# Minibinder replacements against a DUF4649 protein

The target is a DUF4649 domain-containing protein from Lactobacillaceae.

Target sequence: MLEINYQANGEKRTISFKSPADFVADEQLEVPSLQDYYRVIAVKVAGSQDVNFKGTTIGDLYNYFLN

Starting binder: SMLQNEINEMVAALDKIEDVEEKYKAGIMYMDFKDKNLIEAKKSPSKEAKEIIAHIEKNMAKVGKVINALKIILRKKQFAARAAQ

All structures and binding effects here come from computed models of the complex, not from measurements.

## Design 1: D32→E/D35→L/K71→H/Q78→W

Binder D32 forms a salt bridge with target R39, while binder D35 hydrogen-bonds to target Q7 and the N9–G10 loop backbone. Binder K71 rests against target D36, and binder Q78 only grazes the target.

The variant shows much poorer predicted binding, and no reliable pose emerges. Leucine's side chain cannot make D35's hydrogen bonds, which is one plausible cause.

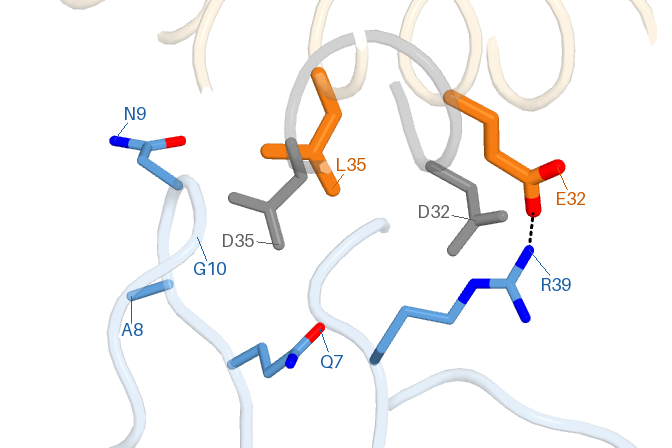
Binder D35→L and D32→E near target Q7, N9, G10 and R39, with old side chains gray, new ones orange and target residues blue. The close-ups each come from a single predicted structure, whose polar contacts are dashed; the text follows the consensus of the predictions, so the two can differ.

## Design 2: I39→A/K77→R

Binder I39, in helix 2, lies against target Q7 and G10. Binder K77, in helix 3, has no lasting contact.

Swapped into the parent sequence, this pair boosts predicted binding and is carried forward. The alanine touches only target G10. A small side chain may fit more comfortably beside this loop, although K77→R could also contribute.

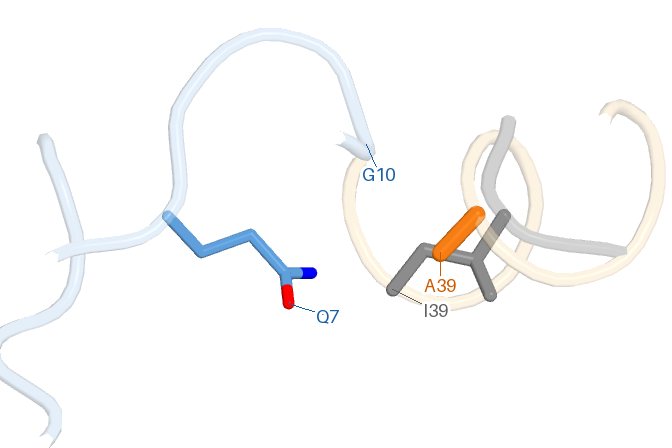
Binder I39→A beside target Q7 and G10.

## Design 3: Y24→Q/D35→E/I67→V/F79→K

Binder Y24 hydrogen-bonds to target D36, binder D35 holds the target loop, and binder I67 meets target Y37. Binder F79 makes only glancing contact.

These replacements may render the binder far less potent at binding than the parent sequence in the models. Its placement becomes uncertain, perhaps because several contacting side chains change length at once.

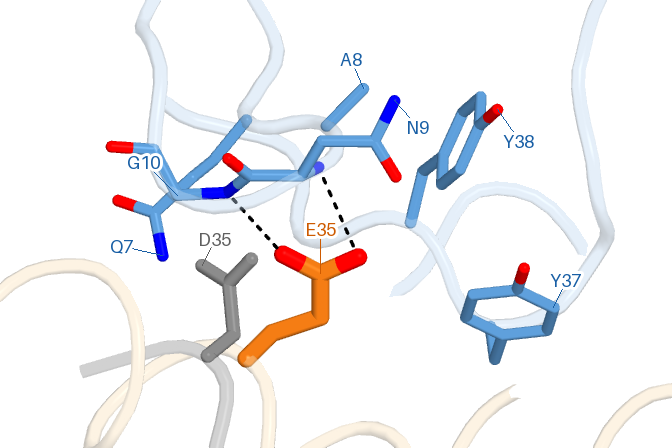
Binder D35→E with target Q7 through G10, Y37 and Y38.

## Design 4: Q4→M/N8→S/M10→Q/H55→F

Binder Q4, N8 and M10 lie in helix 1 and H55 in helix 3. None consistently touches the target.

The variant shows better predicted binding and becomes the parent sequence. The new residues also stay off the interface, so contacts do not explain the gain, and no single replacement can take the credit.

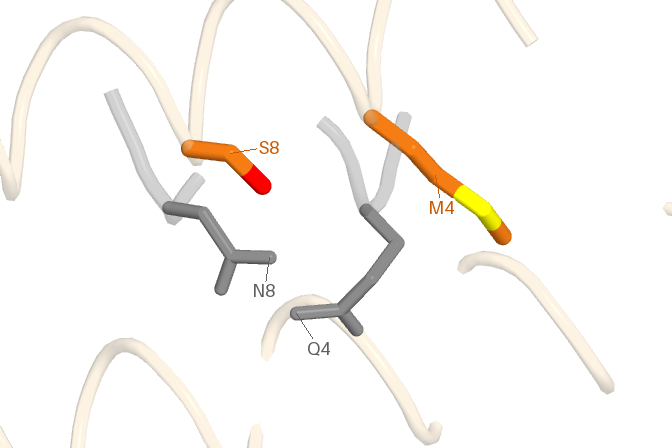
Binder Q4→M and N8→S, with no target residue close enough to draw.

## Design 5: D35→Q/G64→H

Binder D35 bonds to target Q7 and the adjoining loop, while binder G64, in helix 3, brushes target Y37.

Introduced into the parent sequence, the pair severely impairs modelled binding, leaving no dependable pose. Glutamine is longer than aspartate and uncharged, so it may suit the loop less well. Histidine may also crowd the target's tyrosine.

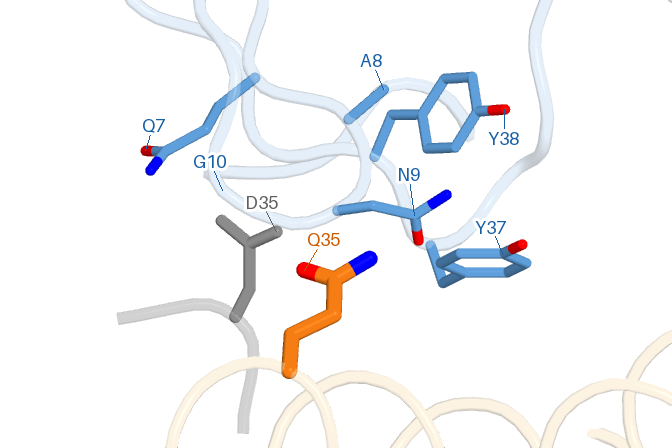
Binder D35→Q near target Q7 through G10, Y37 and Y38.

## Design 6: K71→L

Binder K71 extends from helix 3 to lie against target D36.

K71→L is predicted to render the binder far less potent at binding than the parent sequence. The complex no longer has a well-defined arrangement. This lone replacement shows that the position matters: a branched, nonpolar leucine is probably a poor neighbor for a carboxylate, whereas lysine offers flexibility and an opposite charge.

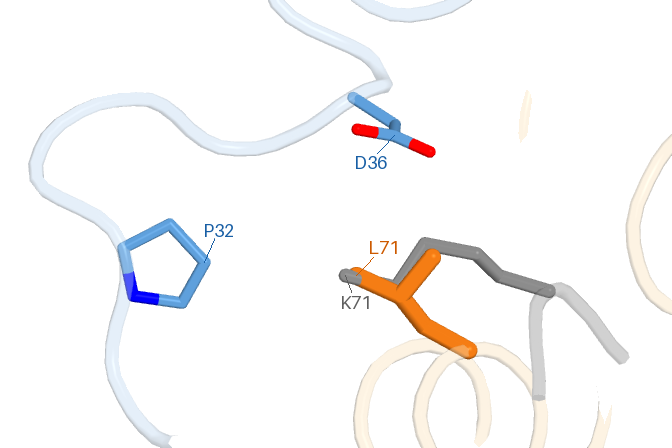
Binder K71→L beside target P32 and D36.

## Design 7: D35→K/K42→S/I67→T/Q78→F

Binder D35 and K42 both hydrogen-bond to the target loop, and the lysine also pairs with target E11. Binder I67 contacts target Y37, while binder Q78 is peripheral.

The variant shows much poorer computed binding and cannot be placed reliably. Reversing a charge, removing a salt-bridge partner and making a hydrophobic contact polar could each contribute.

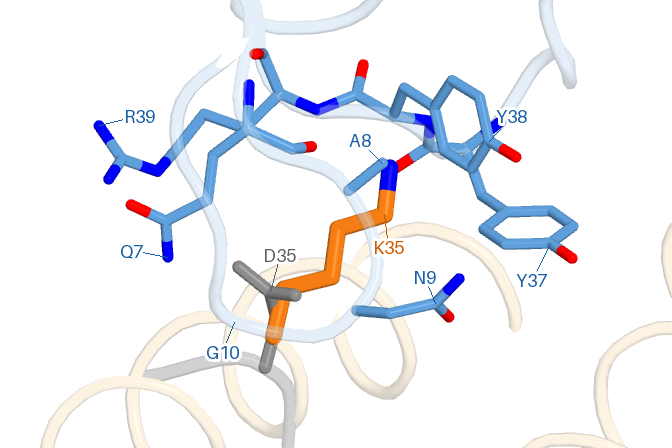
Binder D35→K, laid onto the parent's pose, near target Q7 through G10 and Y37 through R39.

## Design 8: N5→K/D35→E/V63→L/K71→R

Binder N5 and V63 lack stable contacts. Binder D35 links target Q7 with the loop backbone, and binder K71 touches target D36.

Swapped into the parent sequence, these replacements sharply impair predicted binding. The glutamate keeps the backbone bonds and lies against target A8 and N9, but loses target Q7. The arginine gains a salt bridge with target D36. The lost bond may outweigh that gain: a new salt bridge need not improve a design.

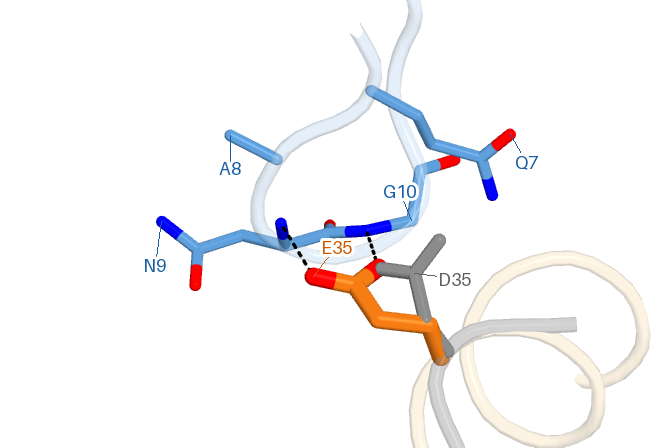
Binder D35→E beside target Q7, A8, N9 and G10.

## Design 9: M4→E/E6→R/S8→D/F79→L

Binder M4, E6 and S8 in helix 1, and F79 in helix 3, make no persistent target contact.

In the models, these replacements leave the binder about as potent at binding as the parent sequence, which is retained. The new residues gain no contacts, suggesting that these positions tolerate quite different chemistry.

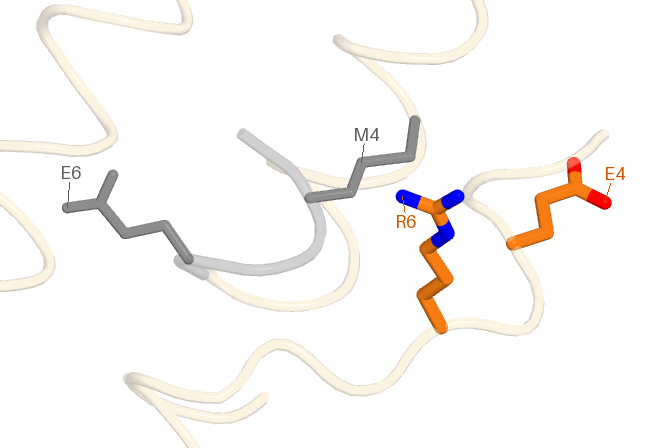
Binder M4→E and E6→R, with the old binder laid onto the new pose and no target residue near enough to draw.

## Design 10: M31→I/D35→S/M60→N/K71→H

Binder M31 rests on target Y37, binder D35 bonds to the loop, and binder M60 skims target N9. Binder K71 adjoins target D36.

The variant shows far poorer predicted binding, with no trustworthy pose. Serine may be too short to reach all of aspartate's partners, and histidine lacks lysine's length and dependable charge.

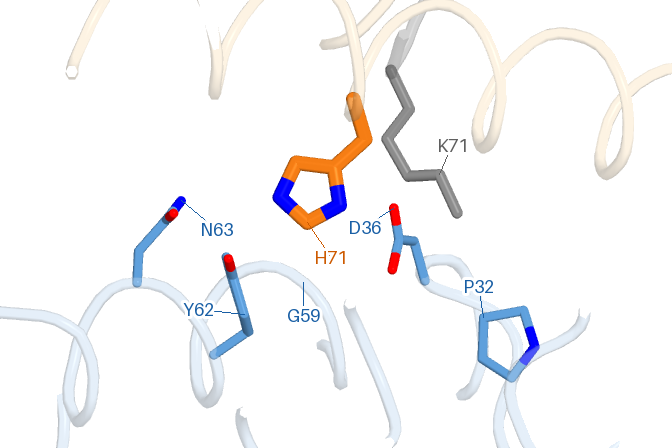
Binder K71→H with target P32, D36, Y62 and N63.

## Design 11: K34→Y

Binder K34 sits next to D35 in helix 2 but has no regular contact with the target.

Placed in the parent sequence, K34→Y boosts predicted binding and is kept. The tyrosine makes no lasting target contact either, so contacts do not account for the improvement. It might help steady the helix that faces the target loop.

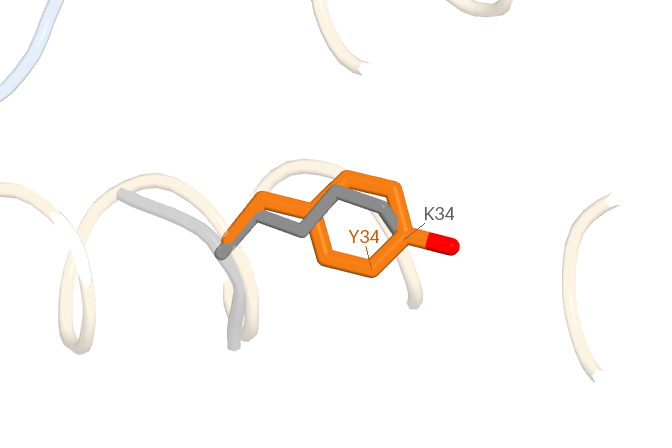
Binder K34→Y, with no target residue within drawing distance.

## Design 12: Y24→F/L38→F/I67→A/R75→A

Binder Y24, L38 and I67 contact target D36, the N9–G10 loop and Y37, respectively. Binder R75 forms salt bridges with target E27 and D36, bonds to the E27 backbone and leans on target Y62.

These replacements are expected to render the binder much less potent at binding than the parent sequence. No convincing pose remains. Losing both the tyrosine hydroxyl and the arginine probably deprives target D36 of partners, though altered packing may matter too.

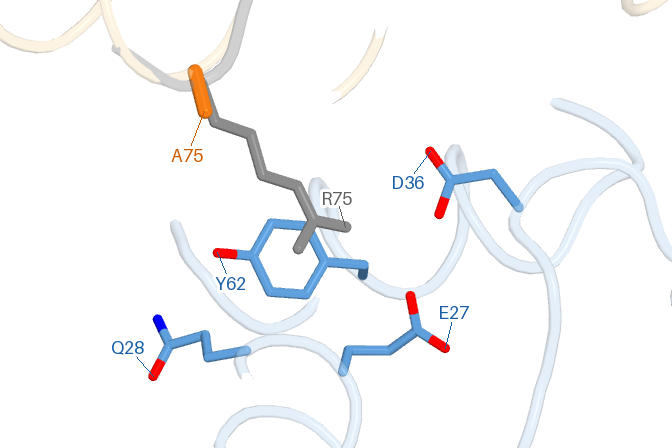
Binder R75→A, laid onto the parent's pose, near target E27, Q28, D36 and Y62.

## Design 13: D35→N/G64→K/N68→Y/R82→K

Binder D35 holds the target loop, and binder G64 grazes target Y37. Binder N68 hydrogen-bonds to target Q35, while binder R82 lies against target L66.

The variant shows much poorer modelled binding, and its position on the target is unresolved. Asparagine preserves aspartate's shape, so the missing charge could matter, but so could the added bulk in helix 3.

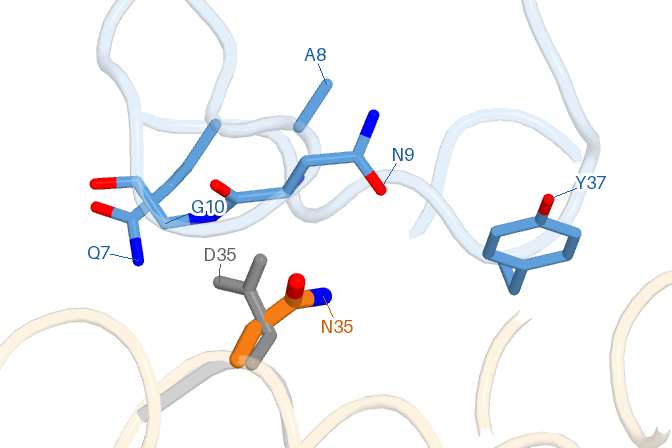
Binder D35→N, laid onto the parent's pose, with target Q7 through G10 and Y37.

## Design 14: M60→I/G64→F/N68→S/R82→M

Along helix 3, binder M60 and G64 lightly touch target N9 and Y37, respectively, while binder N68 and R82 engage target Q35 and L66.

Swapped into the parent sequence, this set greatly impairs predicted binding. The phenylalanine settles against target Q35 and Y37, the isoleucine brushes that same tyrosine, and binder K71 gains a salt bridge with target D36. However, binder S68 and M82 lose contact. The added packing apparently fails to compensate.

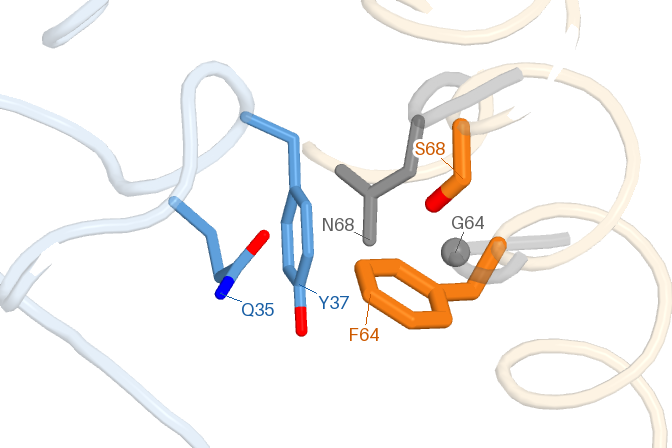
Binder G64→F and N68→S beside target Q35 and Y37.

## Design 15: D35→K/A39→T

Binder D35 bonds to target Q7, N9 and G10. One helical turn along, binder A39 touches target G10.

The pair is predicted to render the binder far less potent at binding than the parent sequence, with no reliable pose. Charged lysine cannot accept hydrogen bonds from backbone NH groups as aspartate can, a likely problem here, and branched threonine may crowd the loop.

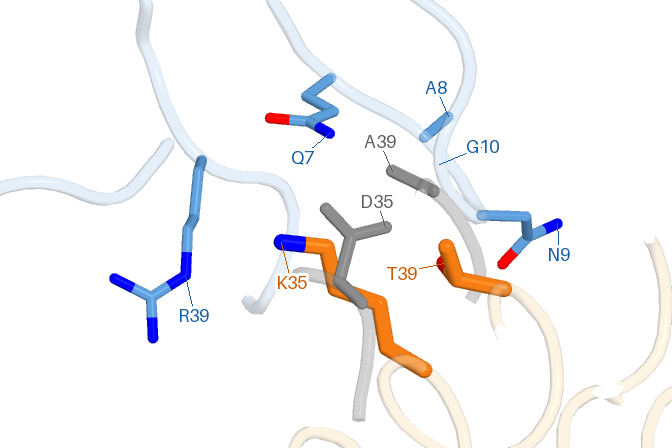
Binder D35→K and A39→T near target Q7 through G10 and R39.

## Design 16: Y24→L

Binder Y24, in helix 2, hydrogen-bonds to target D36.

The Y24→L variant shows much poorer predicted binding and has no settled placement. Leucine has neither tyrosine's reach nor its hydroxyl. A need for both would also fit the earlier designs containing the shorter glutamine or the hydroxyl-free phenylalanine, although those carry other replacements.

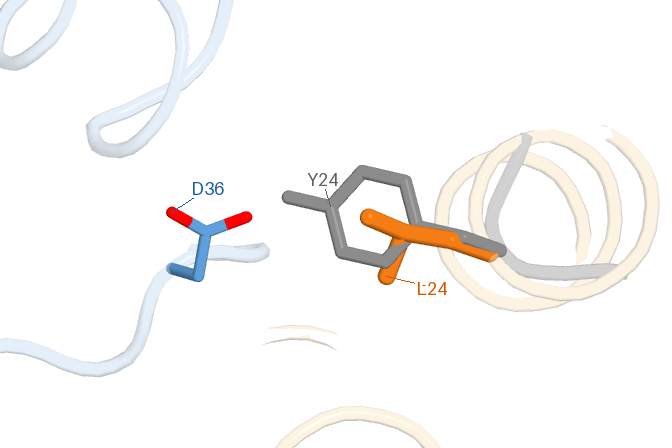
Binder Y24→L beside target D36.

## Design 17: R75→H/R82→Q

Binder R75 engages target E27, D36 and Y62, and binder R82 rests on target L66.

Introduced into the parent sequence, the pair strongly impairs computed binding. The pose shifts: the histidine meets target L66, and the glutamine only skims target N67. Binder I28 gains contact with target D36, while binder D35 trades target Q7 and G10 for Y37. Losing the arginine's salt bridges plausibly lets the whole binder slip.

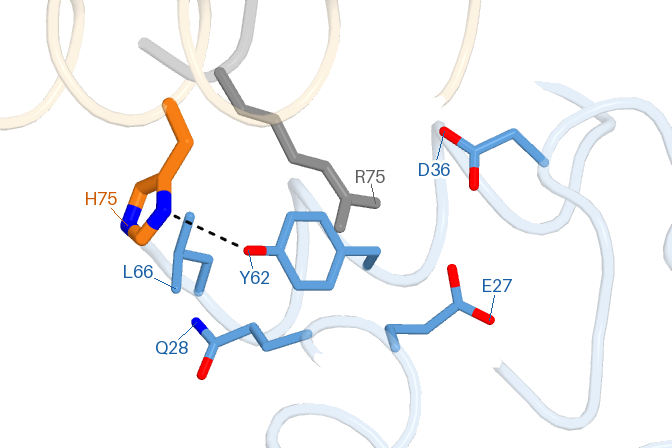
Binder R75→H with target E27, Q28, D36, Y62 and L66.

## The final design and what the target wants

The best binder is design 11, which carries Q4→M/N8→S/M10→Q/K34→Y/I39→A/H55→F/K77→R. It is predicted to bind far better than the starting binder, and its interface is modelled with confidence.

Final sequence: SMLMNEISEQVAALDKIEDVEEKYKAGIMYMDFYDKNLAEAKKSPSKEAKEIIAFIEKNMAKVGKVINALKIILRKRQFAARAAQ

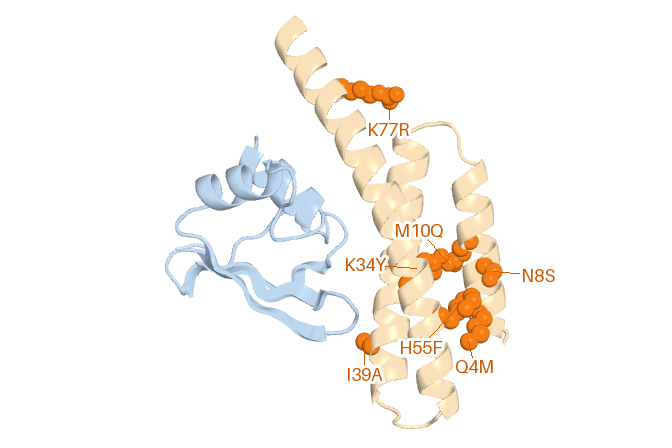
The final complex, with the target pale blue, the binder pale orange and side chains that differ from the start as orange spheres.

At target Q7 and the N9–G10 loop, the predictions favor a short, charged hydrogen-bond acceptor, binder D35. Every design replacing it fares far worse, though none changes it alone. Nearby, they favor hydrophobic L38 and small A39 on the binder, with binder K42 pairing with target E11.

Around target D36 and E27, they favor the hydroxyl of binder Y24 and the long, positive side chains of binder K71 and R75. The evidence is clearest for Y24 and K71, where a lone leucine sharply weakens predicted binding. Hydrophobic binder I28, M31 and I67 cover target Y37, while binder N68 supplies an amide for target Q35 and binder R82 a long side chain for target L66.

The predictions argue against stripping out these polar partners or adding bulk at binder G64, although the latter is only tested in combination. The gains they favor preserve the central contacts and come from replacements at the edge of the interface or away from it.